Editing a nanobody against a sulfurtransferase

Sequence of the target, a sulfurtransferase: MADILGAKVDEEGFLVDLGDWSKEIAEQMAKDDDVSLSEEHWDVINFLREYFEEYQIAPAVRVLTKAIAKRMGKDKGNSKYLYSLFPYGPGKQGCRFAGLPKPTGCI

Starting nanobody, numbered sequentially along the chain: QLQLVESGGGLVQAGGSMRLSCAASGSILYFRMGWHRQAPGKQRELVAAIGRSRTYYDDSVKGRFTISRDNTKNTVYLQMNSLKVEDTAVYYCARLRLVDNKWAYWGQGTQVTVSS

Folding the sequences together gives this model.
Amino acid sequence: MADILGAKVDEEGFLVDLGDWSKEIAEQMAKDDDVSLSEEHWDVINFLREYFEEYQIAPAVRVLTKAIAKRMGKDKGNSKYLYSLFPYGPGKQGCRFAGLPKPTGCI
Amino acid sequence: QLQLVESGGGLVQAGGSMRLSCAASGSILYFRMGWHRQAPGKQRELVAAIGRSRTYYDDSVKGRFTISRDNTKNTVYLQMNSLKVEDTAVYYCARLRLVDNKWAYWGQGTQVTVSS
Repeated sequence: MADILGAKVDEEGFLVDLGDWSKEIAEQMAKDDDVSLSEEHWDVINFLREYFEEYQIAPAVRVLTKAIAKRMGKDKGNSKYLYSLFPYGPGKQGCRFAGLPKPTGCI
Repeated sequence: QLQLVESGGGLVQAGGSMRLSCAASGSILYFRMGWHRQAPGKQRELVAAIGRSRTYYDDSVKGRFTISRDNTKNTVYLQMNSLKVEDTAVYYCARLRLVDNKWAYWGQGTQVTVSS
């Protein structure tokens, strides 16, 4: 049984209980992937958590890029920029750091 | 919007048992759910909480209360045994909000009155 800072994770490293999530857990997950979480990373993570709160599903890539364009500027509202932040996938890696379930769709 | 409706409260003698239900208008599957209570003149306090893999109980209710959930019915239960007069309160259901980890989406509450 794997865990991270006392919270249970599945075999792919996703939190089992979303209520266990903390910023410290997100930072440890990022560290394990050699990612240092910047304010831009946190903007994406926070958007993903807000979106899941409302819709209980990960956003489609267009929804995410549109939201990032609005928050960070049009030049950053694209997949290339998102992959620069989340090399293993802004949807999959982003949801994992955000303490959300594994996304079932693209991104 | 998520709506939570509590039911099952009423009058019960000390030492008795009662089961509360909290019906949700949407999915509770991924979320941490909680029962809280507010006695007259006191602040609302967390009584029990349930996530996908763990539960929490306030020390005052450990061993007497059991929280459970039925995700297919989007319902949370609080089984209350060995009730004490001190358990008299309005009982509220809430869901933990992901964005700030604060209890939210409060129901209107159900009164539990324990007589001696």

Every effect reported here rests on a computed assessment of a predicted complex, so neither structures nor outcomes are measured.

1. The predicted effect on affinity of lysine in place of the binder's Arg97 is neutral. In CDR3, the arginine only grazes target Glu53, whereas the lysine packs against it, but binder Leu98 and Tyr105 cease to do so. The charge is preserved, and the changes in packing may offset one another. The starting design remains the running best.

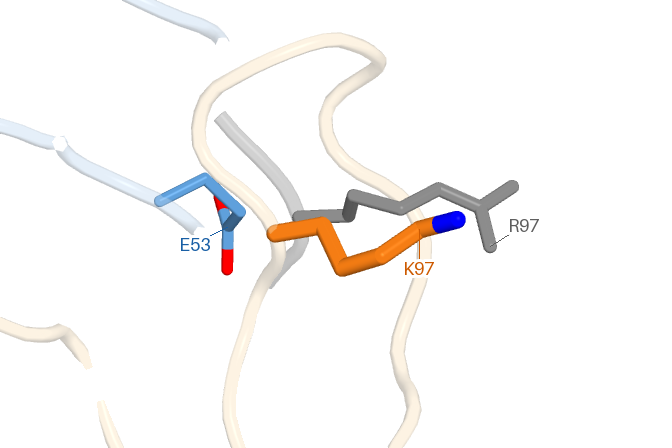
Lysine (orange) in place of binder Arg97 (gray), with target Glu53 (blue). These views use one predicted model apiece and draw its polar contacts as dashes; only those that persist from model to model count as bonds in the text.

2. The variant with alanine in place of Arg54 and tryptophan in place of Leu98, set against the running best, is predicted to be a far weaker binder. Arg54, in CDR2, forms a salt bridge with target Asp20 and a hydrogen bond to the target backbone at Gly6. Leu98, in CDR3, hydrogen-bonds through its backbone to target Arg49 and Glu53. The variant cannot be placed reliably, so lost charge pairing and crowding by tryptophan are only possible explanations.

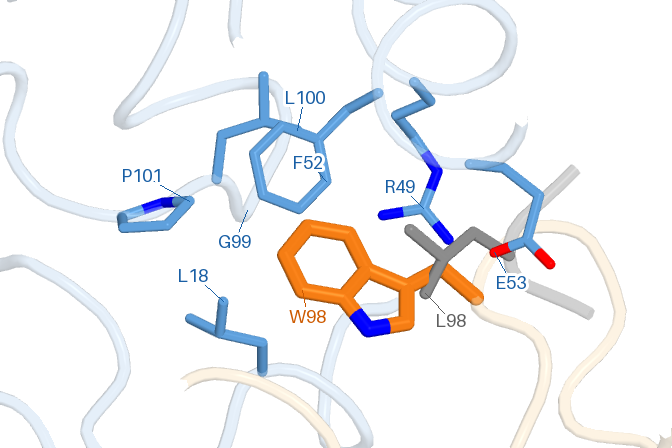
Tryptophan in place of binder Leu98, with target residues including Leu18, Arg49, Phe52 and Glu53.

3. In terms of predicted binding, lysine in place of Arg32 and threonine in place of Val99 make the binder inferior to the running best. Arg32, in CDR1, forms salt bridges with target Asp17 and Asp20 and rests on Gly19, while lysine scarcely reaches Asp20. Arginine's broad charged group may be better at spanning the two carboxylates. In CDR3, Thr99 keeps the packing on target Glu50 and adds Glu53, but neighbouring contacts also shift, and the edits cannot be judged separately.

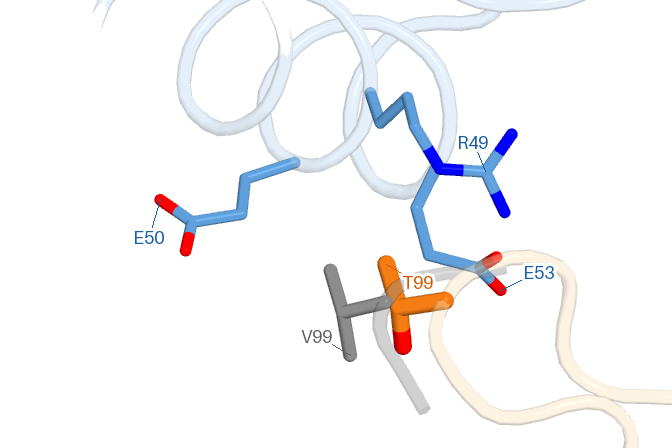
Threonine in place of binder Val99, with target Arg49, Glu50 and Glu53.

4. With valine in place of Gly51 and threonine in place of Leu98, modelled binding is much weaker than for the running best. Gly51, in CDR2, lies at the fringe of target Asp17, and Leu98 packs against target Glu53. No dependable arrangement of the complex emerges. A branched side chain may strain CDR2, or the shorter, polar threonine may fill the leucine's space poorly.

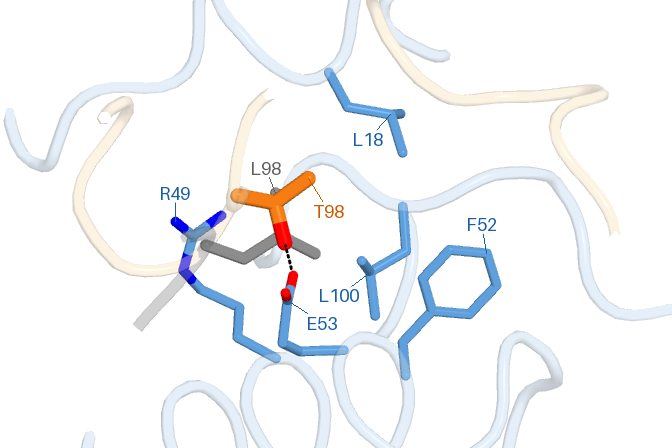
Threonine in place of binder Leu98, with target Leu18, Arg49, Phe52, Glu53 and Leu100.

5. For the variant with arginine in place of Tyr30, valine in place of Phe31 and arginine in place of Tyr105, the computed result is a large loss of binding relative to the running best. In CDR1, Tyr30 lies against target Leu18, Phe52 and Pro101, and Phe31 against target Phe52 and Gln56. Tyr105, in CDR3, hydrogen-bonds to target Glu53. The new contacts are uncertain, but removing these rings and bringing a charge to a nonpolar patch is plausibly costly.

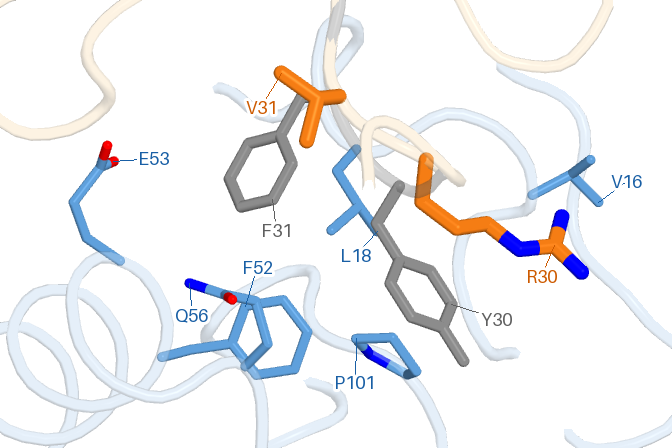
Arginine in place of binder Tyr30 and valine in place of Phe31, overlaid on the earlier pose near target Leu18, Phe52, Gln56 and Pro101.

6. The expected effect on affinity of arginine in place of Gly51, arginine in place of Ser53 and glycine in place of Leu98 is strongly detrimental. Ser53, in CDR2, ordinarily makes a backbone hydrogen bond to target Asp17, but this variant has no trustworthy placement. Although the nearby target surface is acidic, the added arginines may crowd the loop, while glycine removes the side chain of Leu98 and may loosen CDR3.

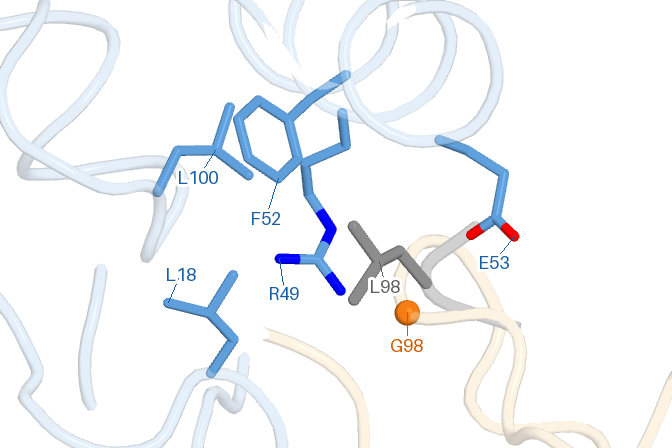
Glycine in place of binder Leu98, overlaid on the earlier pose near target Leu18, Arg49, Phe52 and Glu53.

7. The variant with asparagine in place of Arg95 is modelled as a weaker binder than the running best. This CDR3 arginine forms a salt bridge with target Glu53, whereas the shorter, neutral asparagine makes no lasting contact. Packing of binder Phe31 on target Phe52 and of binder Tyr105 on Glu53 also disappears, suggesting that the salt bridge helps to seat the surrounding residues.

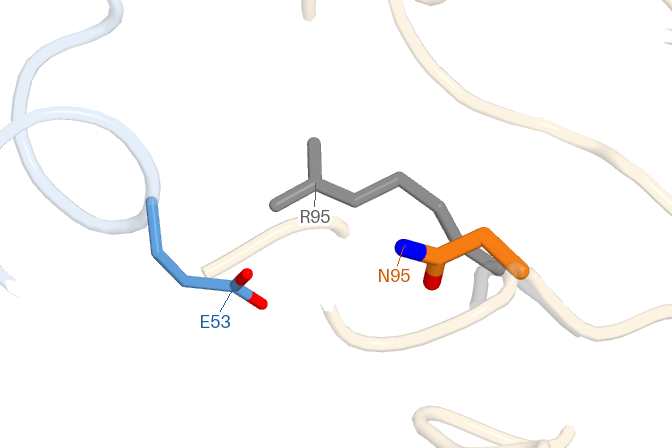
Asparagine in place of binder Arg95, with target Glu53.

8. In terms of predicted binding, phenylalanine in place of Met33, glutamate in place of Arg52 and tyrosine in place of Ser53 make the binder superior to the running best. Where serine offers only a backbone hydrogen bond to target Asp17, Tyr53 packs against target Lys8, Val16 and Asp17 and hydrogen-bonds to Asp20 and the Lys8 backbone. Its CDR2 neighbour Glu52 retains the arginine's contacts with target Asp17 and adds packing on Val16. Neither residue at CDR1 position 33 steadily touches the target. Binder Tyr30 gains a backbone hydrogen bond with target Leu18 but leaves Phe52. Tyr53 seems a likely contributor, though it is not isolated here. All three edits are carried forward.

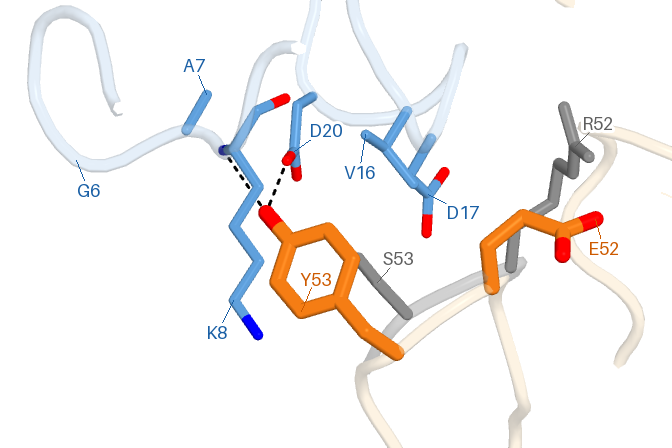
Tyrosine in place of binder Ser53 and glutamate in place of Arg52, near target Lys8, Val16, Asp17 and Asp20.

9. With glutamate in place of Tyr56 and leucine in place of Val99, binding is predicted to be stronger than for the running best. Valine packs only against target Glu50, while the longer leucine also reaches Arg49 and Glu53, probably covering the nonpolar stems of these charged helix residues. Position 56, in CDR2, has no persistent target contact before or after, although an indirect contribution is possible. Both edits are retained.

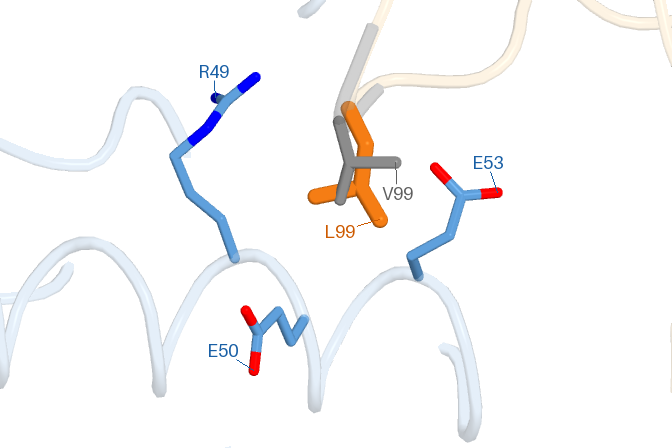
Leucine in place of binder Val99, with target Arg49, Glu50 and Glu53.

10. For asparagine in place of Leu99, the computed result is a loss of binding relative to the running best. Packing against target Arg49, Glu50 and Glu53 dwindles to glancing contact. Asparagine is branched like leucine but polar and somewhat smaller, which suggests that this position benefits from nonpolar bulk despite its charged surroundings.

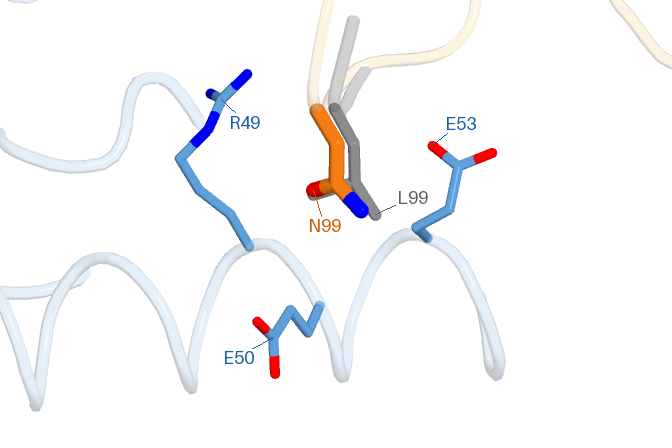
Asparagine in place of binder Leu99, with target Arg49, Glu50 and Glu53.

11. The predicted effect on affinity of arginine in place of Tyr53, glutamate in place of Leu96 and valine in place of Leu99 is severely detrimental. The binder docks differently: Arg53 pairs with target Glu39 instead of making the tyrosine's contacts, and Val99 lies against target Phe47, Glu50 and Tyr51. In CDR3, Glu96 loses the leucine's faint contact with target Gly19. The new salt bridge evidently does not compensate for the arrangement that is lost.

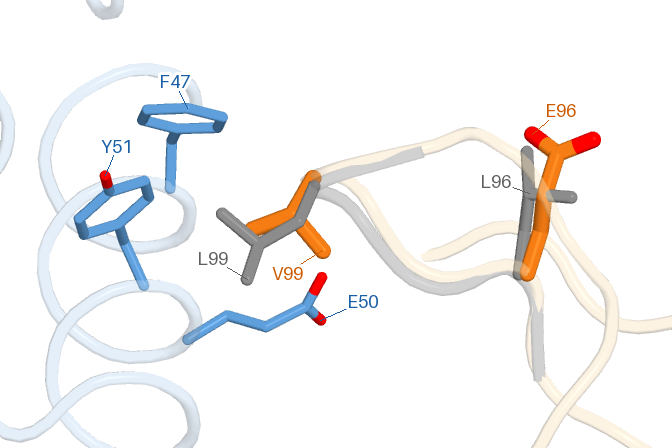
Valine in place of binder Leu99 and glutamate in place of Leu96, with the earlier binder overlaid on the new pose near target Phe47, Glu50 and Tyr51.

12. The variant with aspartate in place of Tyr53, set against the running best, is expected to be a much weaker binder. Aspartate still touches target Lys8, but it loses the tyrosine's hydrogen bonds and brings a negative charge close to target Asp17 and Asp20. Binder Glu52 also stops packing against Asp17. Repulsion probably compounds the loss of the ring.

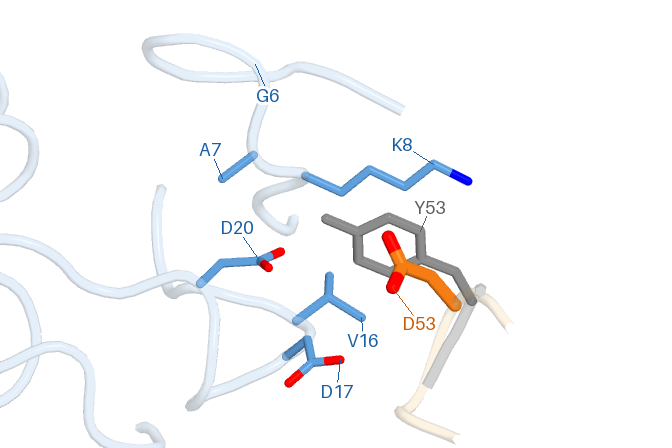
Aspartate in place of binder Tyr53, near target Lys8, Val16, Asp17 and Asp20.

13. In terms of modelled binding, valine in place of Tyr30, aspartate in place of Gly51 and glycine in place of Arg95 make the binder far inferior to the running best. Its position on the target is unresolved, and any of the edits could be responsible. Valine offers less surface to target Leu18 and Pro101, aspartate adds a like charge near target Asp17, and glycine cannot form the salt bridge to target Glu53.

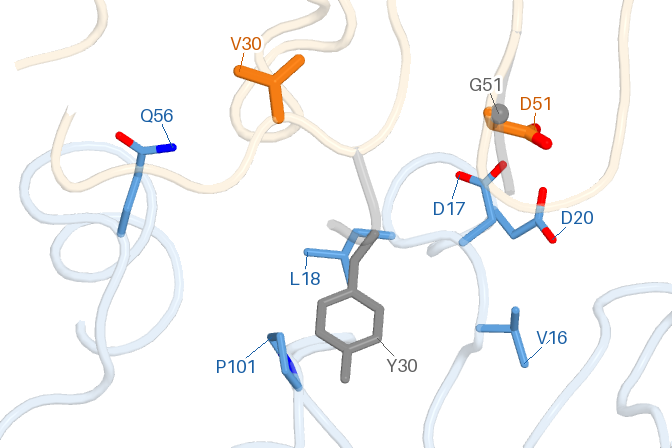
Valine in place of binder Tyr30 and aspartate in place of Gly51, overlaid on the earlier pose near target Asp17, Leu18, Asp20 and Pro101.

14. With arginine in place of Tyr53 as the sole edit, predicted binding is far weaker than for the running best. A positive charge might seem suited to target Asp17 and Asp20, yet no reliable complex is obtained. Since both aspartate and arginine fare poorly, the site appears to depend more on the flat ring and hydroxyl of tyrosine than on charge matching.

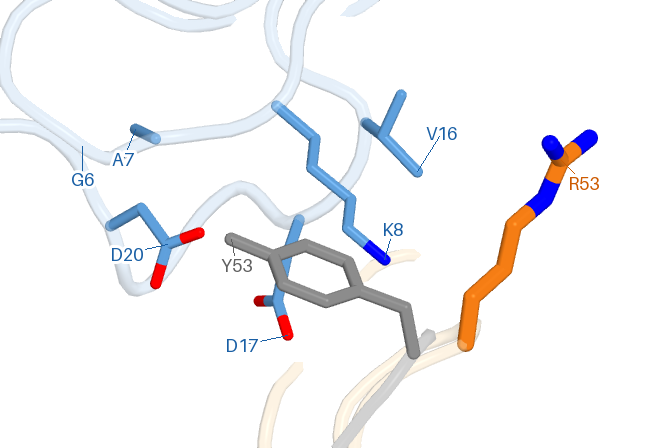
Arginine in place of binder Tyr53, near target Lys8, Val16, Asp17 and Asp20.

15. For leucine in place of Phe31, the computed result is a gain in binding over the running best. Phenylalanine packs against target Leu18, Phe52 and Gln56, whereas leucine only brushes Leu18, so the local contacts do not explain the gain. Elsewhere, the backbone of binder Leu99 gains a hydrogen bond to target Glu53, and binder Tyr105 gains one to that residue's backbone, while binder Leu98 stops packing against it. The smaller side chain may let CDR3 settle more favourably. The edit is carried forward.

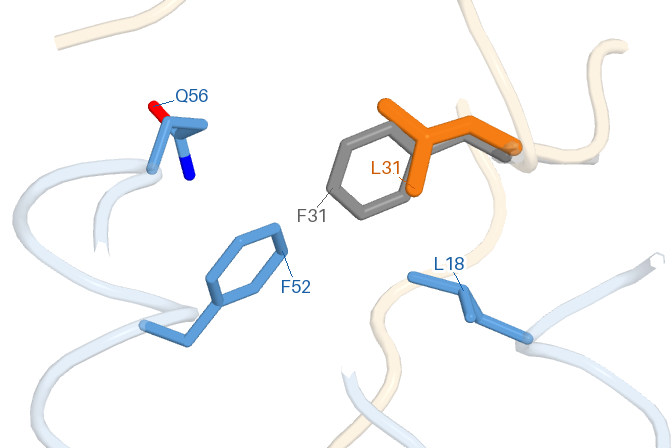
Leucine in place of binder Phe31, with target Leu18, Phe52 and Gln56.

16. The expected effect on affinity of arginine in place of Glu52, valine in place of Leu99 and arginine in place of Lys102 is strongly detrimental. Valine loses the packing on target Arg49 but keeps Glu50 and Glu53. Arg52 preserves the glutamate's contacts and even adds a hydrogen bond to the backbone of target Val16, and CDR3 position 102 makes no stable contact in either form. Reduced packing may contribute, but the contacts do not account for so large a loss.

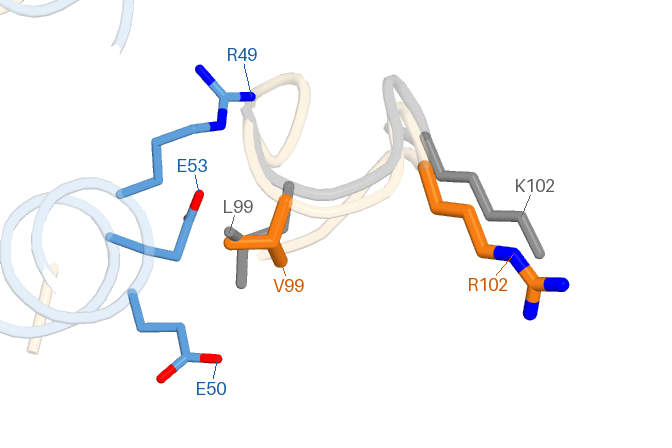
Valine in place of binder Leu99 and arginine in place of Lys102, with target Arg49, Glu50 and Glu53.

17. The variant with valine in place of Leu31 is predicted to be a weaker binder than the running best. Both side chains make only marginal contact with target Leu18, leaving the difference unexplained at the interface. Valine branches closer to the backbone and may alter the shape of CDR1. Leucine is retained.

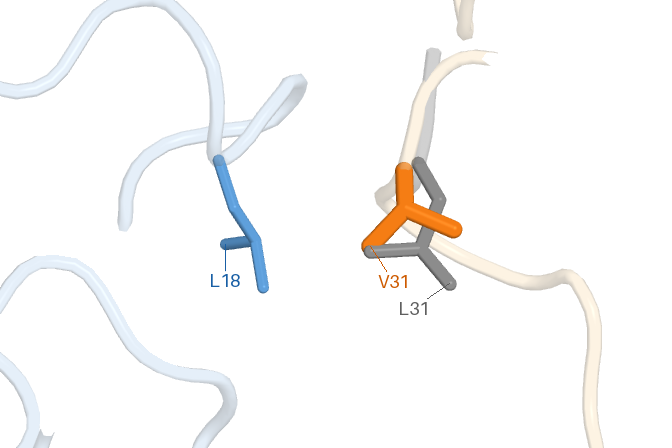
Valine in place of binder Leu31, with target Leu18.

The best design overall is variant 15, which has a confidently modelled interface and is predicted to bind far better than the starting nanobody. It carries leucine in place of Phe31, phenylalanine in place of Met33, glutamate in place of Arg52, tyrosine in place of Ser53, glutamate in place of Tyr56 and leucine in place of Val99.

Final sequence: QLQLVESGGGLVQAGGSMRLSCAASGSILYLRFGWHRQAPGKQRELVAAIGEYRTEYDDSVKGRFTISRDNTKNTVYLQMNSLKVEDTAVYYCARLRLLDNKWAYWGQGTQVTVSS

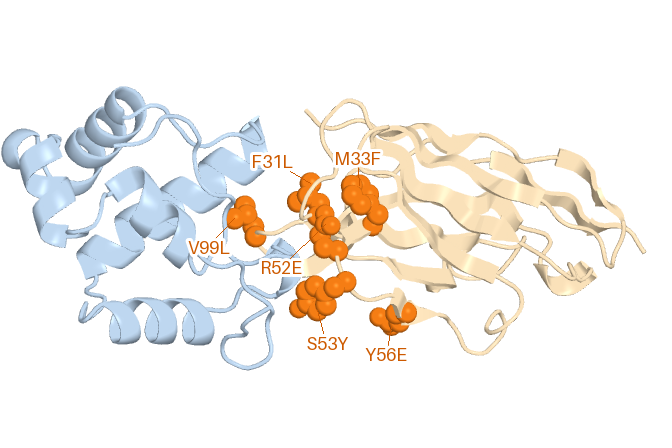
The final complex, with the target in pale blue, the binder in pale orange and the side chains that differ from the start as orange spheres.

The predictions favour a binder that engages two acidic regions of the target with both salt bridges and close packing. Around target Asp17 and Asp20, they favour tyrosine at binder position 53, which combines ring packing with hydrogen bonds, supported by arginines at 32 and 54. On the target helix bearing Arg49, Glu50 and Glu53, they favour arginine at binder position 95 for its salt bridge and leucine at 99 for its nonpolar reach, with Tyr105 supplying hydrogen bonds. Between these regions, binder Tyr30 and Leu98 cover the nonpolar patch of target Leu18, Phe52 and Pro101, and leucine is preferred to phenylalanine or valine at binder position 31. The evidence is firmest for positions 31, 53, 95 and 99, where single edits isolate the effect. The individual worth of binder Phe33, Glu52 and Glu56 remains unknown.

The predictions argue against aspartate or arginine at binder position 53, and against a short polar side chain such as asparagine at 95 or 99. They also counsel caution in replacing Tyr30, Gly51 or Leu98, since every variant that does so, always alongside other edits, lacks a reliable modelled complex. Although the site is acidic, they give no support to simply adding positive charge.